Engineer: The target is a four helix bundle protein from Clostridium, possibly just one domain of it: MSKSILIEKSYQFSLDIVSLYYNMINNNEYTISKQILKSGTSIGANVREANFAESKADFIHKIKIAQKECSETIYWLDIIKDSNRMDYEVKKLHIDSLIIMKILCNTIKSIKLNKNSLP

The starting binder is this nanobody: QVQLVESGGGLVQAGDSLTLSCAASGRTSSIRTMGWFRQHPGKEREFVASIMLGIDITYYADSVKGRFTISRDDVKNMVYLQMNSLKPEDTAVYYCAASRFFLDERDASAYRYWGQGTQVTVSS

Structure prediction before any mutation:
Amino acid sequence: MSKSILIEKSYQFSLDIVSLYYNMINNNEYTISKQILKSGTSIGANVREANFAESKADFIHKIKIAQKECSETIYWLDIIKDSNRMDYEVKKLHIDSLIIMKILCNTIKSIKLNKNSLP
Amino acid sequence: QVQLVESGGGLVQAGDSLTLSCAASGRTSSIRTMGWFRQHPGKEREFVASIMLGIDITYYADSVKGRFTISRDDVKNMVYLQMNSLKPEDTAVYYCAASRFFLDERDASAYRYWGQGTQVTVSS
Repeated sequence: MSKSILIEKSYQFSLDIVSLYYNMINNNEYTISKQILKSGTSIGANVREANFAESKADFIHKIKIAQKECSETIYWLDIIKDSNRMDYEVKKLHIDSLIIMKILCNTIKSIKLNKNSLP
Repeated sequence: QVQLVESGGGLVQAGDSLTLSCAASGRTSSIRTMGWFRQHPGKEREFVASIMLGIDITYYADSVKGRFTISRDDVKNMVYLQMNSLKPEDTAVYYCAASRFFLDERDASAYRYWGQGTQVTVSS
């Protein structure tokens, strides 16, 4: 269940990030928009790669990369929210990124508690 | 700029409980992780516990699992360390630490902000 919902949520999040990206470039913001596009879509990419992990350690590594990308994405969303110079609605994205981070963290904790949780 | 102030340390007997508090002030909205480290005499600071703010994911050192609980109060900007079943080896200076990043790392170098420490002494 958590694997399926993580894949679905991170994919939908990537689509929402792409929408923000196009809104930003249409308003001549080309710097932060590229950073958040890269980090925000990388979450789902690494979650998908974890499905093909060859070991428990490989799986954990891919999920940790997704955590790092999610943390960076939250940082950029905070910058957009706090800057007062950018008028983009990012509240939903911020909430969704925290939900994804919680799932990522819980996935790692669950694997470490149950040594045989991976097939 | 973030300031951290610990309180609640003291002298207790083995088997007792104690609650440490960490008050955060300043630009706290950027803080994502808060934790506790402790330092035994002549040794490096060691990780005790941490909490990711906003999502409440917690981490504990193996030596304290089941005995210590980290928690937070968002309204008061406080983080607590409930220490139960204290042992003489828990004697140390306890430091509150904070980072602007979500950390699952136990390395002190990953934490930017530090309190001044509070002494906990557990007598046998």

How does it sit?

Analyst: All structures and binding outcomes here are computer predictions, with no laboratory measurement behind them. Numbering runs sequentially along each chain, not by an antibody scheme.

The nanobody lies against the target's helices. In CDR1, R32 forms a salt bridge with target D78. In CDR2, I55 rests on target L98, M101 and K102, while M52 and I57 meet target C105. Target K109 lies against binder Y59 and hydrogen bonds to the backbone of binder T58. In CDR3, F102 covers target I74, L98 and M101, and D104 pairs with target K64.

Engineer: The first candidate combines F102Y and D104W, changing the ring on that hydrophobic patch and the partner of target K64. What happens?

Analyst: Predicted binding is much weaker, and no reliable pose emerges. A hydroxyl may be unwelcome among nonpolar side chains, and tryptophan cannot make a salt bridge, but either mutation could be responsible.

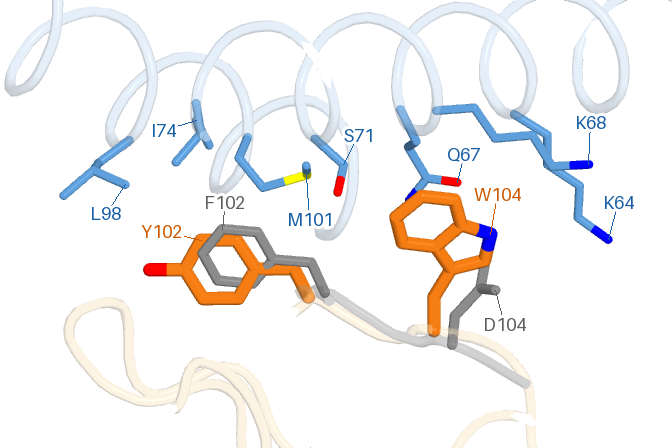
F102Y and D104W near target K64, I74, L98 and M101, with old side chains gray, new ones orange and target residues blue. Throughout, dashed lines are the polar contacts of just the one model drawn; some don't hold up in repeat predictions, and the text doesn't count them.

Engineer: What about R32L, replacing the arginine that pairs with target D78?

Analyst: The model gives much weaker binding and cannot place the nanobody with confidence. Leucine has no polar group to offer the carboxylate, which probably matters here.

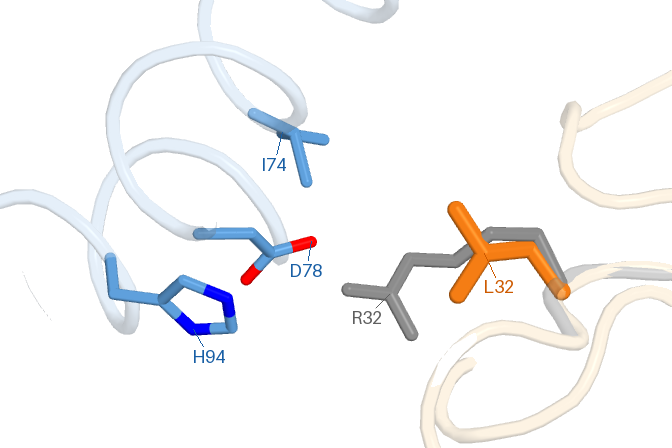
R32L, laid onto the parent's pose, with target I74, D78 and H94.

Engineer: And D104Y alone, where aspartate bridges to target K64?

Analyst: Expected binding is far weaker, with an uncertain pose. The lost charge, the added bulk or both may be the cause.

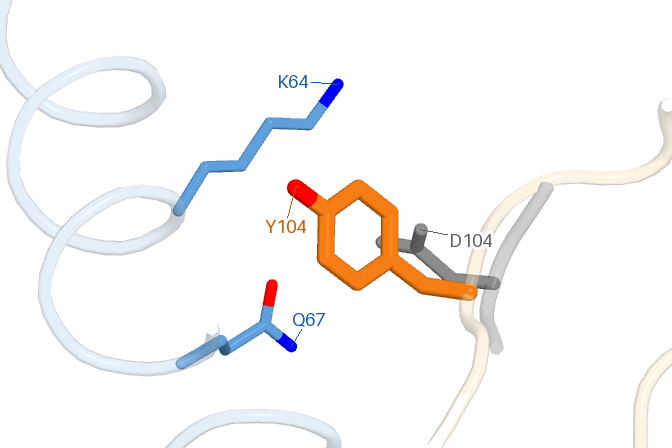
D104Y beside target K64 and Q67.

Engineer: R32Y puts a tyrosine in place of the salt bridge to target D78. How does it fare?

Analyst: Predicted binding is stronger, so this becomes the parent sequence, the design that new mutations build on. Y32 packs against target I74 and D78 and hydrogen bonds to D78 and H94. It seems to combine nonpolar contact with the polar tip that leucine lacks.

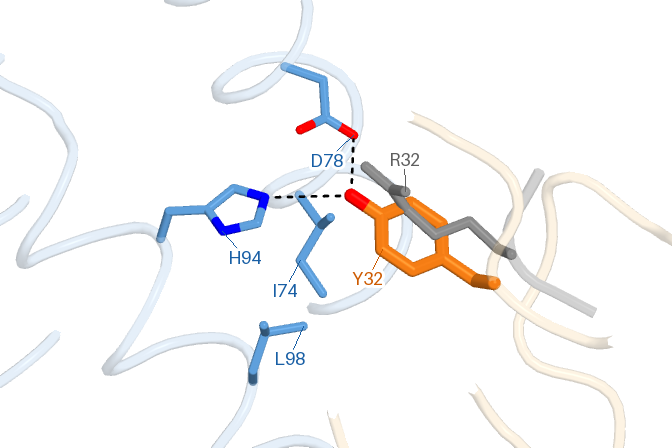
R32Y among target I74, D78, H94 and L98.

Engineer: Next come Y32F, at that same site, and I55N, at the residue lying on target L98, M101 and K102.

Analyst: Together they give much weaker computed binding and no trustworthy pose. Phenylalanine drops the hydrogen-bonding hydroxyl, and asparagine brings a polar amide to a largely nonpolar surface. Both are plausible costs, but they cannot be separated.

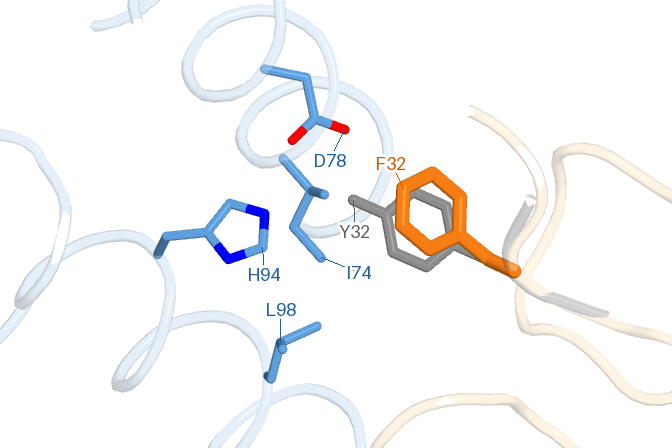
Y32F, laid onto the parent's pose, with target I74, D78, H94 and L98.

Engineer: In the parent sequence, S30 of CDR1 hydrogen bonds to target D78. What does S30R do?

Analyst: It makes predicted binding stronger and is carried forward. R30 lies against target D78 and forms salt bridges with both D78 and D82. Those acids are about one helical turn apart, and a long, positive side chain appears well suited to spanning them.

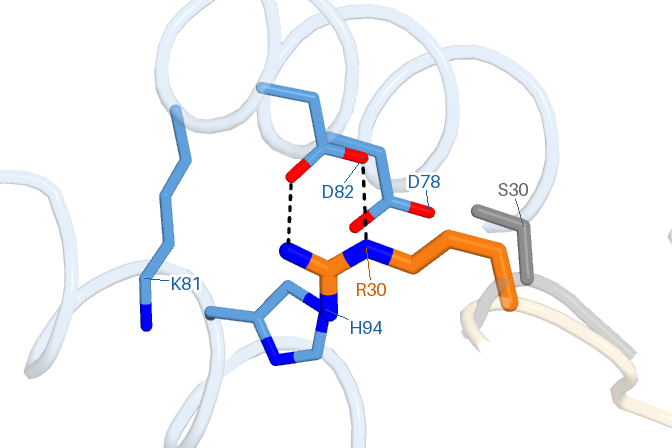
S30R with target D78, K81, D82 and H94.

Engineer: Neither R100 nor F101 in CDR3 holds a lasting contact with the target. What about R100L with F101I?

Analyst: Modelled binding is much weaker, and the nanobody shifts position. L100 makes no stable contact, and I101 only grazes target S71. These residues may influence the loop's shape, though the contacts do not show how.

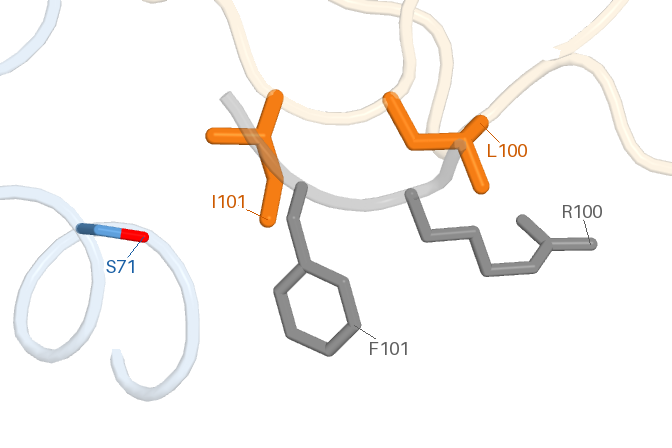
R100L and F101I with target S71.

Engineer: Take F102I with D104Y. F102 covers target I74, L98 and M101, while D104 by now only brushes target K64.

Analyst: Binding is predicted to be far weaker, with no dependable pose. D104Y has already hurt on its own, so this says little about whether isoleucine can replace the ring.

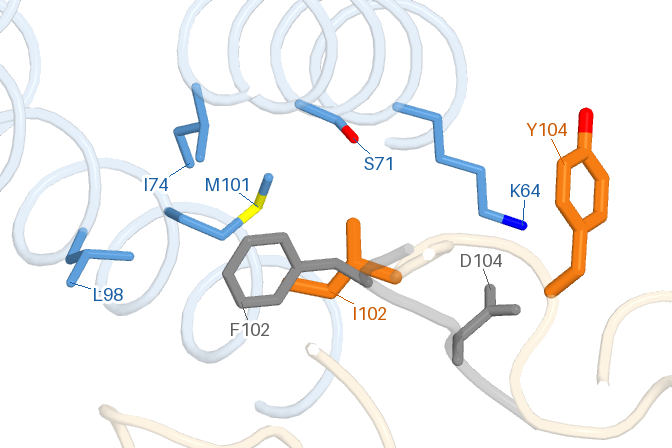
F102I and D104Y, laid onto the parent's pose, with target K64, I74, L98 and M101.

Engineer: And F101I by itself, at a position with no lasting target contact?

Analyst: Predicted binding is weaker, so the parent sequence stays. I101 again skims target S71, which hardly explains the loss. The drop is smaller than with R100L included, suggesting that losing R100 has its own cost.

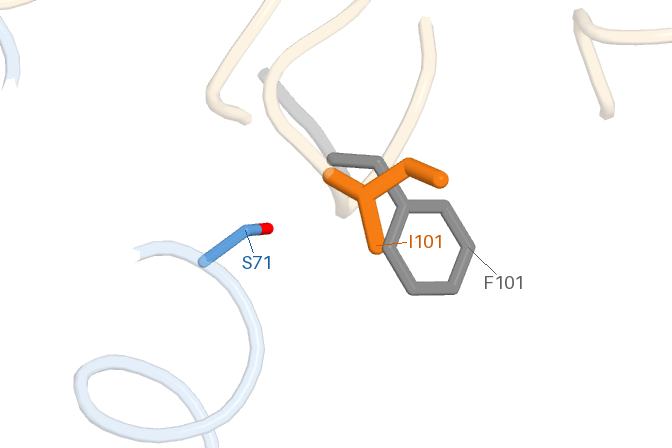
F101I near target S71.

Engineer: Another candidate pairs F101I with I57V. F101 has no firm contact, and I57 rests on target K102 and C105.

Analyst: This pair yields stronger predicted binding, and both mutations enter the parent sequence. V57 keeps the same two partners, while I101 has no persistent contact. Since F101I alone is unfavorable, valine makes the difference, though it is only seen alongside I101. Its smaller side chain may fit more easily, but the contacts leave the gain unexplained.

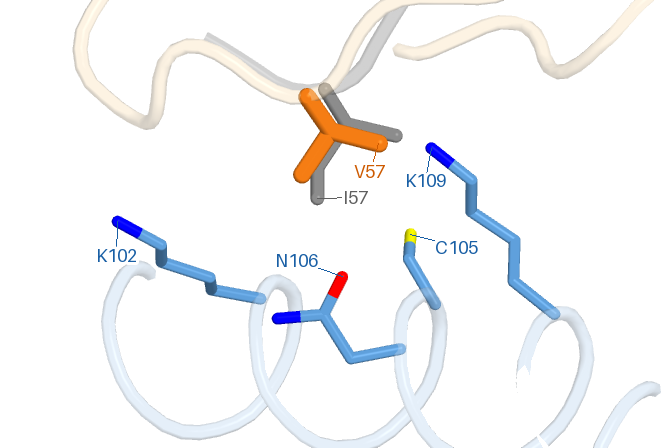
I57V with target K102, C105, N106 and K109.

Engineer: D104 still touches target K64 only lightly. What comes of D104G?

Analyst: Much weaker binding is predicted, and G104 holds no contact. Bulk therefore cannot be the whole problem at this position. Aspartate may supply longer-range attraction or support the loop, since its slight contact hardly accounts for such a loss.

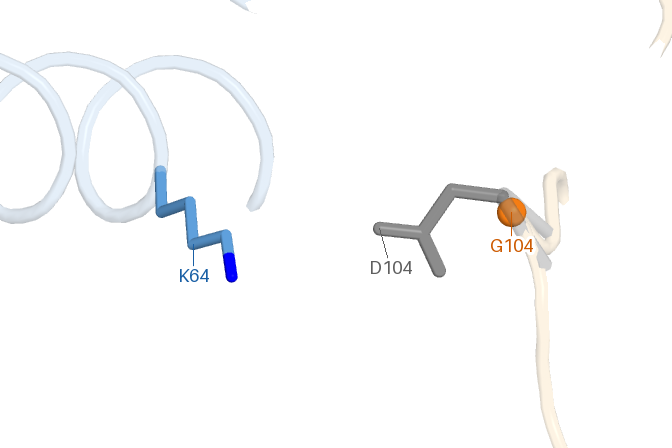
D104G near target K64.

Engineer: Y32 packs against target I74 and hydrogen bonds to D78 and H94. What if Y32R restores the original residue?

Analyst: Computed binding comes out weaker. The salt bridge to target D78 returns, but the I74 and H94 contacts go. Tyrosine's mix of ring and hydroxyl appears more valuable here than a charge.

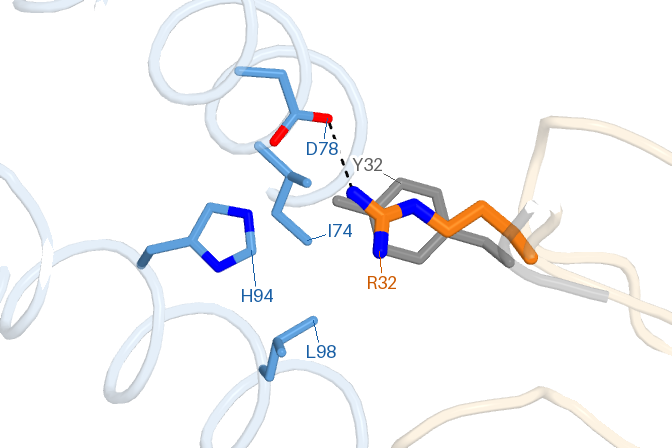
Y32R with target I74, D78, H94 and L98.

Engineer: Now Y32R comes with D104E, changing both that tyrosine and the aspartate at the edge of target K64.

Analyst: Predicted binding is much weaker, a larger fall than with Y32R alone. Yet R32 pairs with target D78, and E104 bridges to target K64 and hydrogen bonds to Q67. The extra loss points to glutamate, which the new contacts do not explain. Side-chain length may matter as well as charge.

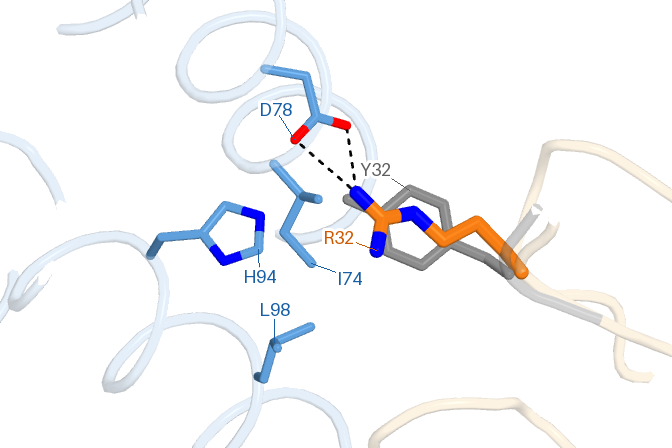
Y32R from the paired mutations, with target I74, D78, H94 and L98.

Engineer: How about R30H with D104Y? R30 bridges target D78 and D82, and D104 brushes target K64.

Analyst: The prediction is far weaker binding. H30 still lies against target D78 and hydrogen bonds to D82, but both salt bridges are gone. Y104 rests on target Q67. A mostly neutral histidine probably suits the acids less, though D104Y could account for the loss by itself.

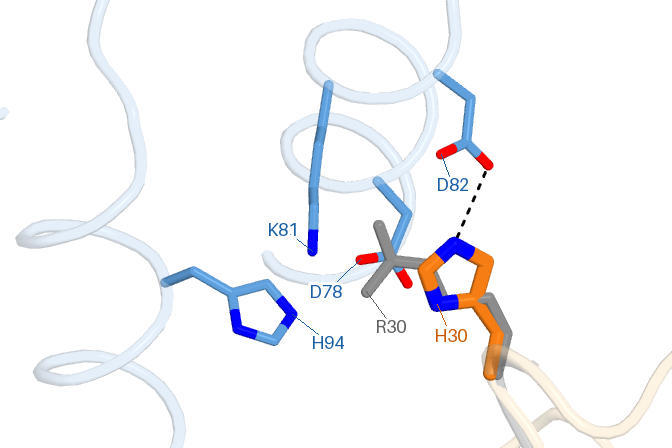
R30H with target D78, K81, D82 and H94.

Engineer: Consider F102W, enlarging the ring on target I74, L98 and M101, together with D104S beside target K64.

Analyst: Expected binding is much weaker, and the placement is unreliable. Tryptophan may crowd the patch, but serine also removes the aspartate, so the ring's effect remains unknown.

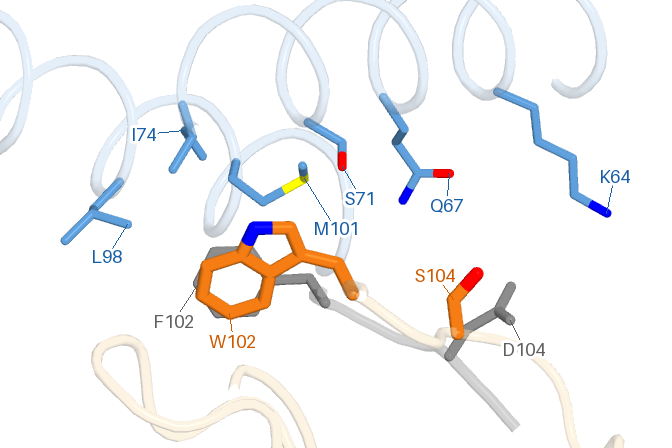
F102W and D104S with target K64, I74, L98 and M101.

Engineer: Y59 lies along target K109, and I101 has no regular partner. What do Y59I and I101V do?

Analyst: They leave modelled binding far weaker. I59 loses its hold on target K109, V101 just reaches target S71, and binder V57 no longer meets target K102. A flat ring may support lysine's long chain better than isoleucine does, but the change at 101 could also contribute.

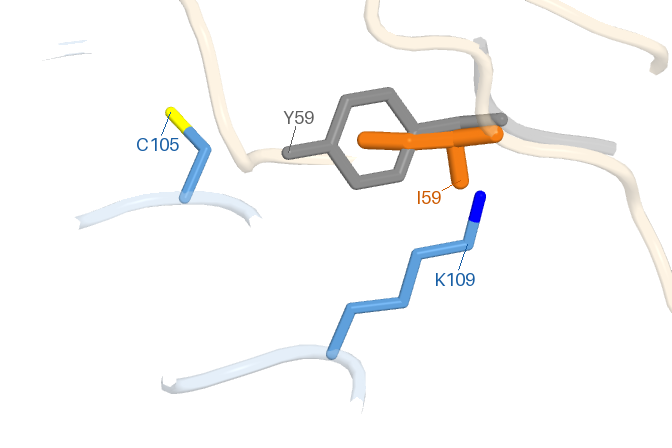
Y59I with target C105 and K109.

Engineer: And I101Q, putting a polar side chain where isoleucine makes no sustained contact?

Analyst: Predicted binding is much weaker. Q101 gains no lasting contact, yet three others disappear: binder R30's salt bridge to target D78, Y32's hydrogen bond to target H94, and F102's packing against target L98. Position 101 probably helps arrange the residues that do touch the target.

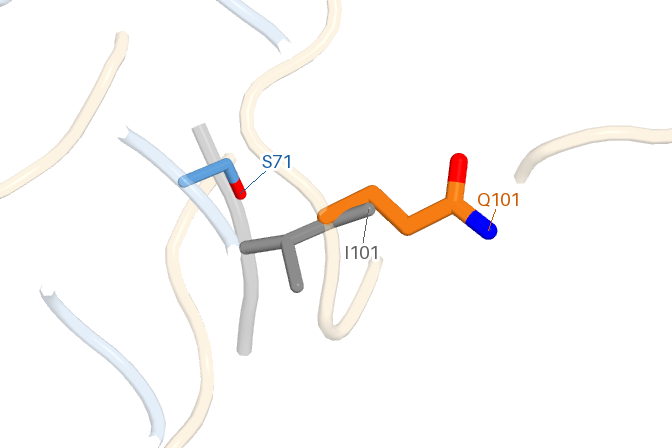
I101Q near target S71.

Engineer: Which design comes out best overall?

Analyst: The one carrying S30R, R32Y, I57V and F101I. Its predicted binding is much stronger than the starting design's, and its interface is modelled with confidence.

Its sequence is: QVQLVESGGGLVQAGDSLTLSCAASGRTSRIYTMGWFRQHPGKEREFVASIMLGIDVTYYADSVKGRFTISRDDVKNMVYLQMNSLKPEDTAVYYCAASRIFLDERDASAYRYWGQGTQVTVSS

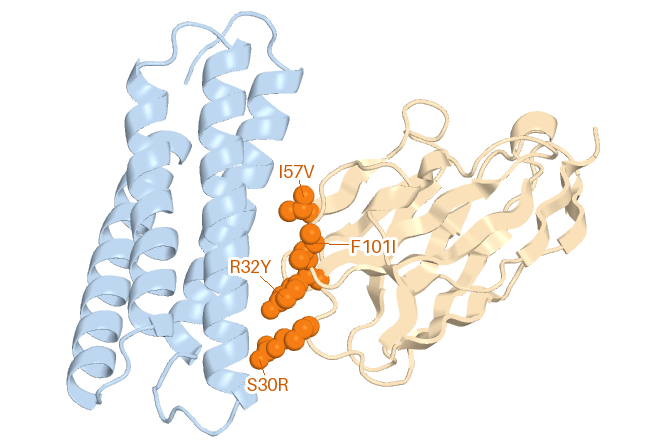
The whole final complex, with the target pale blue, the binder pale orange and side chains that differ from the start as orange spheres.

Engineer: So what does this target want from a binder?

Analyst: At the target's acidic patch, the predictions favor arginine at binder position 30, spanning D78 and D82, and tyrosine at 32, packing on I74 while hydrogen bonding to D78 and H94.

Along target I74, L98, M101, K102 and C105, they favor nonpolar side chains: binder F102, I55, M52 and a compact V57. Binder Y59 and the T58 backbone hold target K109. The case for F102, I55 and Y59 rests on contacts and paired mutations, while M52 and T58 are never varied.

The predictions also favor keeping binder D104, R100 and a hydrophobic residue at 101, despite their scant contact. They argue against leucine at 32, glutamine at 101 and every replacement tried at 104, even one that preserves the charge and adds contacts.